Interviewer: The site's only tyrosine sits on a helix, near several leucines and the edge of a strand. It belongs to our target, a GNAT-family acetyltransferase from an unclassified Streptomyces, possibly just one domain.

The target: MAASAQRRGIGRSLTTALIDDARAAGIEVLTLDARGDNTHALALYRSLGFVEYGRLPDFVAVGERRYDKVFYMVDFRRQG

The starting minibinder, 65 residues long: LPNKKTKTLTFDELIELLDTDNITFIDSYPKPDGKLYIFFDSKKKEYIDVFVTNEGKIKVVTEPA

A model of the two together, with the target as the first chain:
Amino acid sequence: MAASAQRRGIGRSLTTALIDDARAAGIEVLTLDARGDNTHALALYRSLGFVEYGRLPDFVAVGERRYDKVFYMVDFRRQG
Amino acid sequence: LPNKKTKTLTFDELIELLDTDNITFIDSYPKPDGKLYIFFDSKKKEYIDVFVTNEGKIKVVTEPA
């Protein structure tokens, strides 16, 4: 049961380390961008305290499909 | 003739690369304008530079080896 949980997100580990380094260096705001269809990445960002600050609806065309371009930030000064 | 062919990636694209078994951490360096983390992709034979600026922007760039 617990063994499968050990394979969670190398991406989560990197993102957490970058956030920790940024806070330690005195950085006040981190920003990211992603495609709106990348639900795994978006869920990860929200779980780490990021919020959406911009969106371009249907901005990215891949073949016949359209996806949003979304922009996320965390403001360490406002977490609290 | 190879021009420097750096490519920018979004952060979610970096996460997808890191979920493969081909990526090795090389080193990190403090810089005056941020901090640089360097990885190597052994399948594509590319370096992956992750730079976090002092202003909080994460930039991901690949360079051919």

How do they meet?

Designer: Every structure and outcome here is computed, and no binding has been measured. The binder's first helix lies against the target, with Phe11 touching that tyrosine, Tyr45, while binder strands meet target Leu18, Asp21 and Thr31. Each round is compared with the parent, the best design so far.

Interviewer: Would you expect serine in place of binder Asp12 to destabilise the complex?

Designer: Yes, severely, the prediction says. On the first helix, Asp12 rests against target Ala34 and hydrogen-bonds to Asn38, while its backbone bonds to Tyr45. Serine, shorter and uncharged, may be unable to stand in, and no reliable pose emerges.

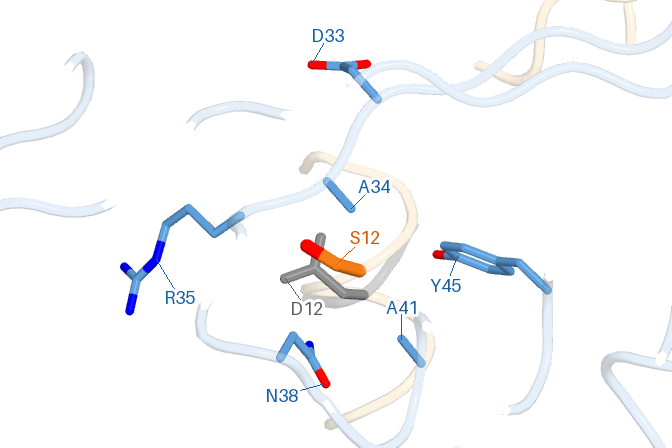
Serine in place of Asp12 near target Asn38 and Tyr45, with the old side chain gray, the new one orange and target residues blue. Here and below, any dashes link polar atoms that lie close in one sampled model; only those that persist from model to model count as bonds in the text.

Interviewer: I need a binder at least as good as the parent. Does asparagine in place of Asp12 clear that bar?

Designer: No, it is predicted to fall far short, with no dependable placement. Asparagine is about aspartate's size, so the charge, or the ability to accept hydrogen bonds at both tips, probably matters.

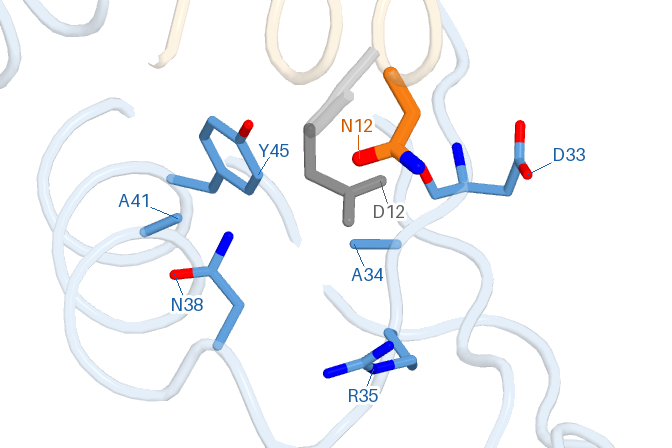
Asparagine in place of Asp12, with target Ala34, Arg35 and Asn38.

Interviewer: With phenylalanine in place of binder Ile15, is binding more or less avid?

Designer: Less avid, as modelled. Ile15, a helical turn along, lies against target Gly11. The ring may be too bulky there, though the pose is too uncertain to tell.

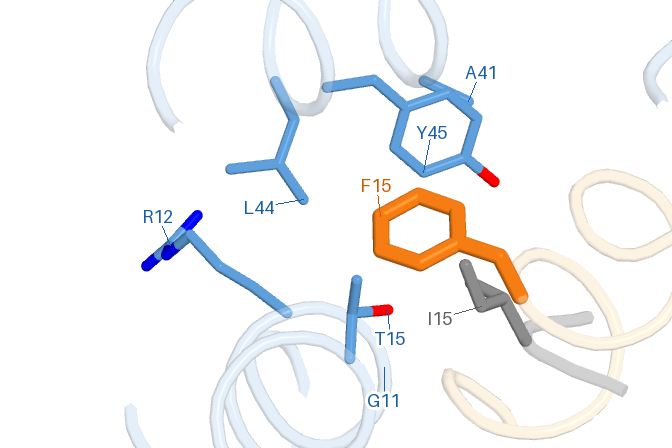
Phenylalanine in place of Ile15, with target Gly11, Ala41 and Leu44.

Interviewer: Would the complex be destabilised by tyrosine in place of binder Asp12, methionine in place of Phe39 and glutamate in place of Thr53?

Designer: Yes, it is likely to be greatly destabilised, and no convincing pose appears. Phe39 and Thr53, both on strands, only graze target Leu14 and Ile27 respectively. Losing Asp12 could suffice, but these mutations aren't separated.

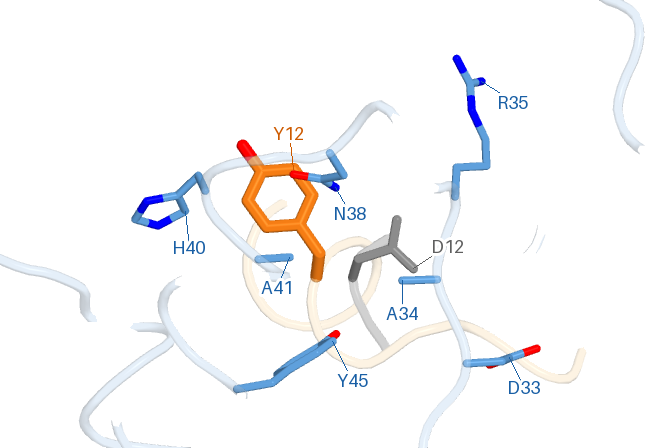
Tyrosine in place of Asp12, laid onto the parent's pose near target Asn38 and Tyr45.

Interviewer: Does tryptophan in place of binder Gly56 come up to the parent's standard?

Designer: Yes, the predictions are about level. Gly56, on a strand, pairs backbones with target Thr31. Tryptophan instead leans on target Leu18 and Ala22, and the pose shifts: binder Ile15 gains target Leu44, while binder Tyr37 leaves target Leu18. Gains and losses may cancel, and the parent stays.

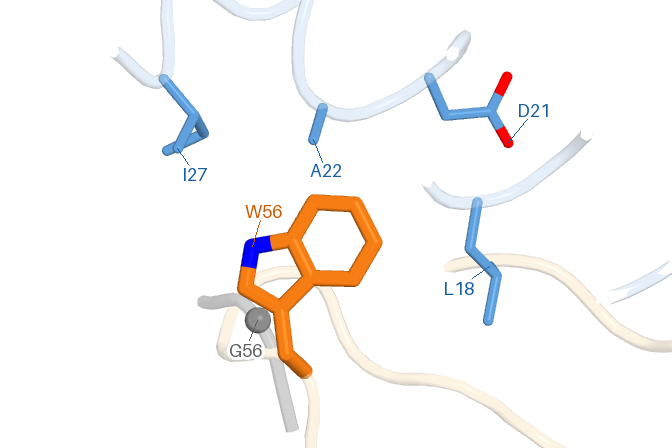
Tryptophan in place of Gly56 near target Leu18 and Ala22, with the old binder laid onto the new pose.

Interviewer: Take aspartate in place of binder Glu16 and leucine in place of Ile26. More avid or less?

Designer: More avid in the prediction, so this becomes the parent. Glu16, on the first helix, only brushes target Asn38, whereas the shorter aspartate hydrogen-bonds to it. Strand position 26 has no lasting target contact either way. The new bond is a plausible cause, though neither mutation is tested alone.

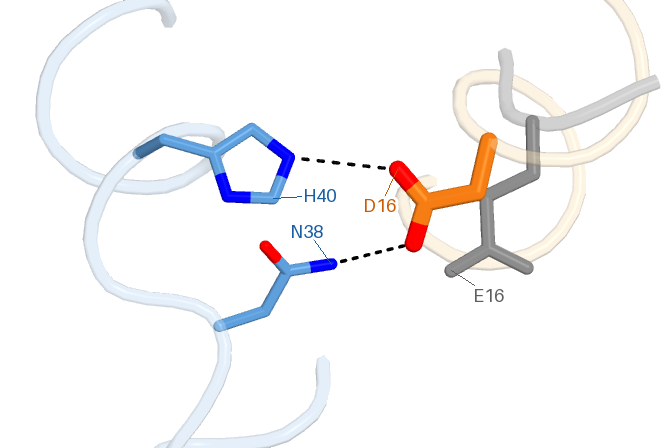
Aspartate in place of Glu16, with target Asn38 and His40.

Interviewer: Do you expect destabilisation from methionine in place of binder Phe11, phenylalanine in place of Ile15 and valine in place of Ile38?

Designer: Yes, the complex is likely less stable. Phe11 nestles among target Thr15, Leu18, Leu32 and Tyr45; methionine keeps Leu32 and Tyr45 but loses the others. Phe15 reaches beyond target Gly11 to Arg12, His40, Ala41 and Leu44, while strand position 38 stays clear of the target. Binder Ile58 also loses its backbone pairing with target Thr31. Extra contact evidently needn't mean a better fit, but the blame can't be apportioned.

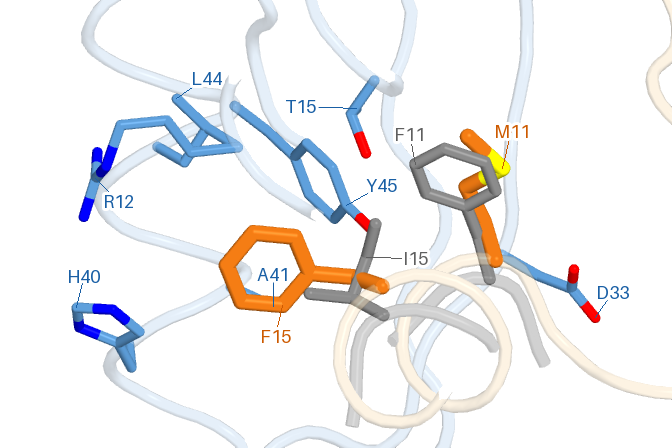
Methionine in place of Phe11 and phenylalanine in place of Ile15, with target Thr15, Leu44 and Tyr45.

Interviewer: Is a binder with valine in place of Leu9 and phenylalanine in place of Leu14 at least as good as the parent?

Designer: No, it is predicted to fall short. Strand position 9 has no steady partner before or after. Binder Leu14, on the helix, touches the target's own Leu14; phenylalanine loses that contact, and binder Phe11 loses its backbone pairing with target Asp33. The rigid ring may fit poorly, though valine could contribute.

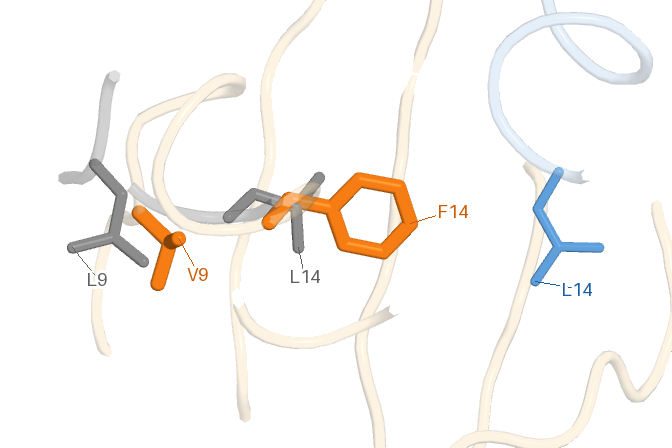
Phenylalanine in place of binder Leu14 and valine in place of Leu9, with target Leu14.

Interviewer: How does avidity change with serine in place of binder Thr10, serine in place of Thr20 and valine in place of Ile38?

Designer: Predicted avidity rises, and all three enter the parent. In the loops, Thr10's contact with target Asp33 gives way to serine's light touch on Asp33 and Lys69, and Ser20 newly skims target Arg7. Val38 remains out of contact. Binder Ile15 gains target Leu44, but Phe11 and Ile58 lose backbone pairings, so the contacts don't readily explain the improvement.

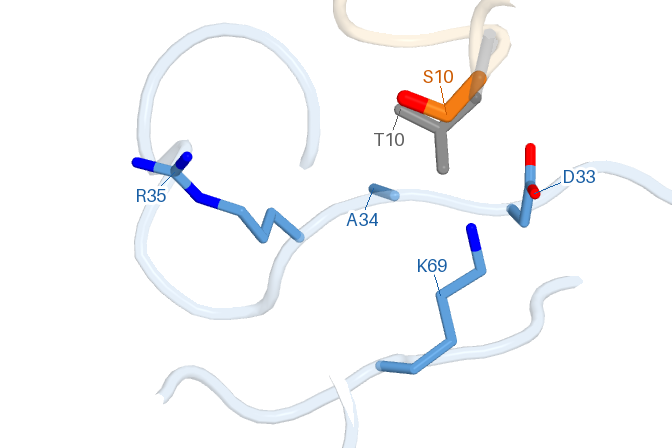
Serine in place of Thr10, with target Asp33 and Lys69.

Interviewer: Would glutamate in place of the binder's Asp21 destabilise the complex?

Designer: No, stability likely stays about the same, and the parent stands. This loop aspartate lies against target Arg7 and forms a salt bridge with it. Glutamate holds no steady contact, suggesting that the bridge contributes little.

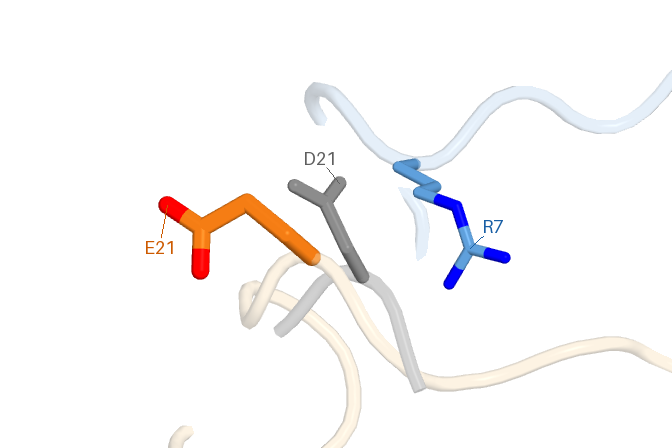
Glutamate in place of binder Asp21, with target Arg7.

Interviewer: Does leucine in place of binder Phe39 meet the bar?

Designer: Yes, and it is predicted to surpass the parent, which it replaces. Phe39 by now presses on target Leu14, whereas leucine hardly reaches it. Binder Tyr37 takes up that contact and Ile15 gains target Ala41, although the bridge to target Arg7 goes. A smaller side chain may let its neighbours settle closer.

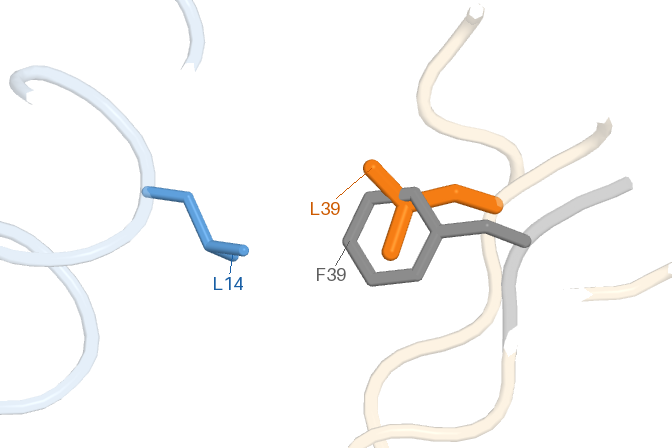
Leucine in place of Phe39, with target Leu14.

Interviewer: Does glutamate in place of binder Asp12 bind more or less avidly?

Designer: Less avidly, by the prediction. Despite the like charge of target Asp33 nearby, Asp12 now hydrogen-bonds to Asn38, Tyr45 and the backbone of Arg35. Glutamate keeps the Arg35 bond and the contact with Ala34, but loses Asn38 and Tyr45. Binder Phe11 also loses a bond to target Asp33, and Ile15 leaves target Ala41. The charge is unchanged, so the extra length probably spoils the fit.

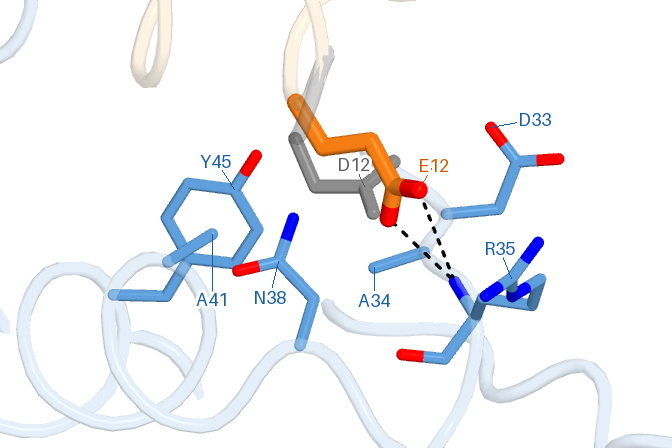
Glutamate in place of Asp12, with target Ala34, Arg35, Asn38 and Tyr45.

Interviewer: Would lysine in place of binder Phe11, with methionine in place of Asp12, be destabilising?

Designer: Yes, very much so in the prediction, which finds no credible pose. Lysine brings charge to the ring's largely hydrophobic pocket, and methionine can't reproduce aspartate's side-chain hydrogen bonds. Either might be enough.

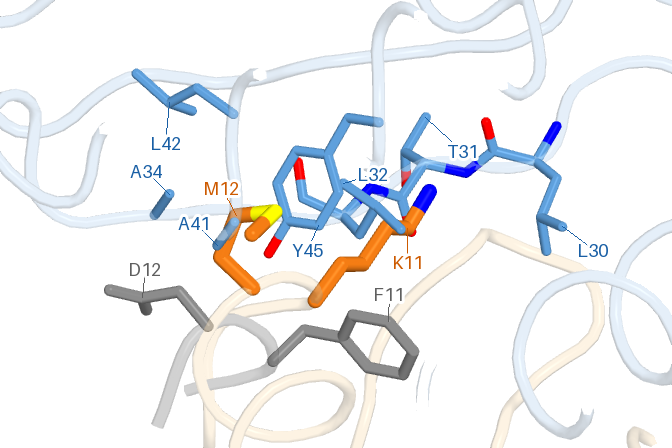
Lysine in place of Phe11 and methionine in place of Asp12, laid onto the parent's pose near target Leu32, Ala34 and Tyr45.

Interviewer: Can asparagine in place of binder Ile15, with aspartate in place of Glu55, match the parent?

Designer: No, it is predicted to fall far below. Ile15 fits against target Gly11, Ala41 and Leu44; asparagine gives these up to hydrogen-bond with Thr15 and Tyr45. Binder Tyr37 and Val52 also lose target Leu14 and Leu18 respectively. Loop position 55 just grazes target Val29 either way. Lost hydrophobic packing is a likely contributor.

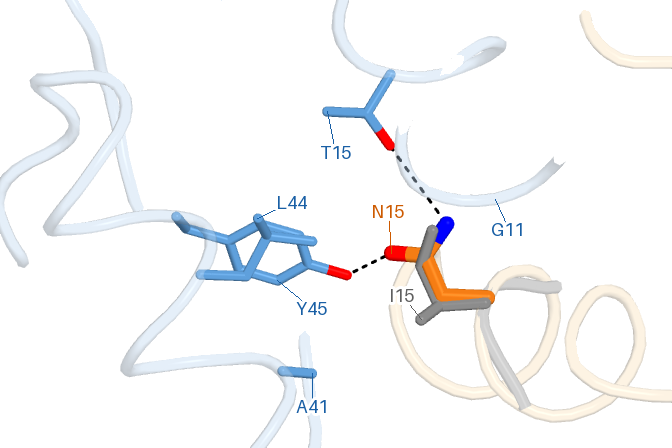
Asparagine in place of Ile15, with target Gly11, Thr15 and Tyr45.

Interviewer: And asparagine in place of Ile15 alone: more avid than the parent, or less?

Designer: Less avid, as computed. The same contacts change, so the new hydrogen bonds apparently don't repay the lost packing. The drop is smaller than before, implying that Asp55 adds harm the contacts don't explain.

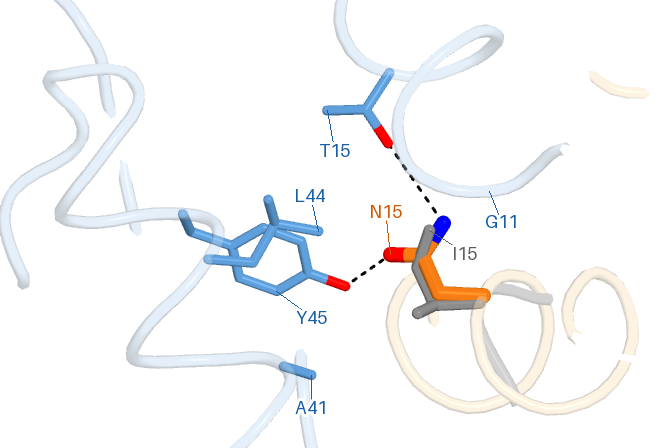
Asparagine in place of Ile15, with target Thr15, Ala41, Leu44 and Tyr45.

Interviewer: Would you expect isoleucine in place of binder Asp12 and arginine in place of Ile15 to destabilise the complex?

Designer: Yes, the predicted loss is large, and no trustworthy pose remains. Isoleucine removes the carboxylate by target Asn38, while arginine brings a long, charged chain to a nonpolar patch. Both plausibly hurt, in unknown shares.

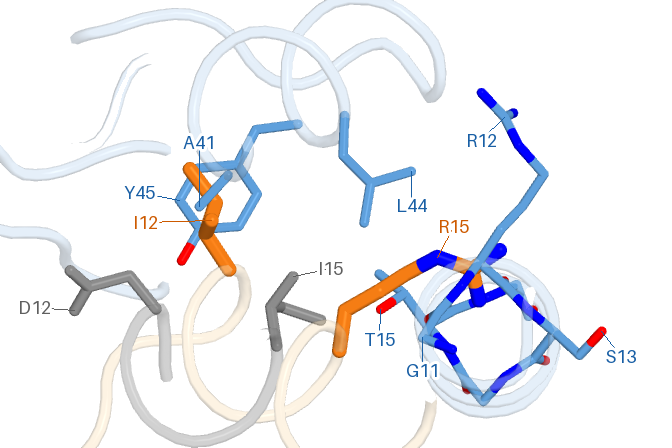
Isoleucine in place of Asp12 and arginine in place of Ile15, laid onto the parent's pose near target Gly11, Ala41 and Tyr45.

Interviewer: Which design comes out best overall?

Designer: The parent carrying Ser10, Asp16, Ser20, Leu26, Val38 and Leu39. Its interface is confidently modelled, and it is predicted to bind far better than the start.

Its sequence: LPNKKTKTLSFDELIDLLDSDNITFLDSYPKPDGKLYVLFDSKKKEYIDVFVTNEGKIKVVTEPA

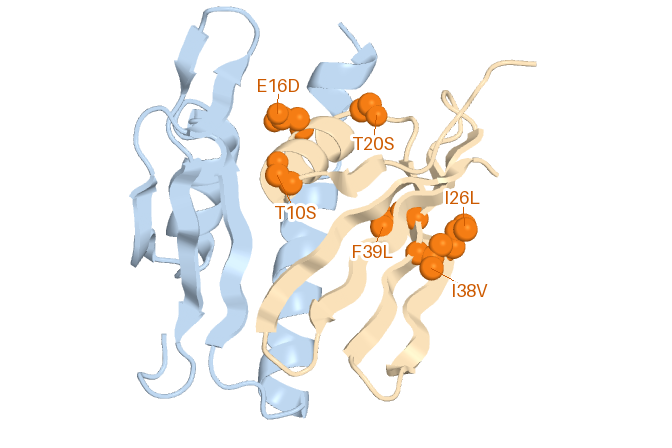
The whole final complex, with the target pale blue, the binder pale orange and side chains that differ from the start as orange spheres.

Interviewer: So what does this target want from a binder?

Designer: The predictions favor a helix with phenylalanine at 11, among target Thr15, Leu18, Leu32 and Tyr45; aspartate at 12, bonding to target Arg35, Asn38 and Tyr45; and isoleucine at 15, against target Gly11, Ala41 and Leu44. Aspartate at 16 adds a bond to Asn38, though its benefit, like Phe11's, is seen only through combined mutations.

On the binder's strands, Lys35 and Tyr37 engage target Asp21, while Tyr37, Val52 and Ile58 cover target leucines; none of these is varied. Position 56 accepts glycine or tryptophan, and leucine is favored over phenylalanine at 39.

The predictions argue against replacing Asp12, even with asparagine or glutamate, and against a ring or a polar side chain at 15. More tentatively, they disfavor charge at 11, a ring at 14 and aspartate at 55.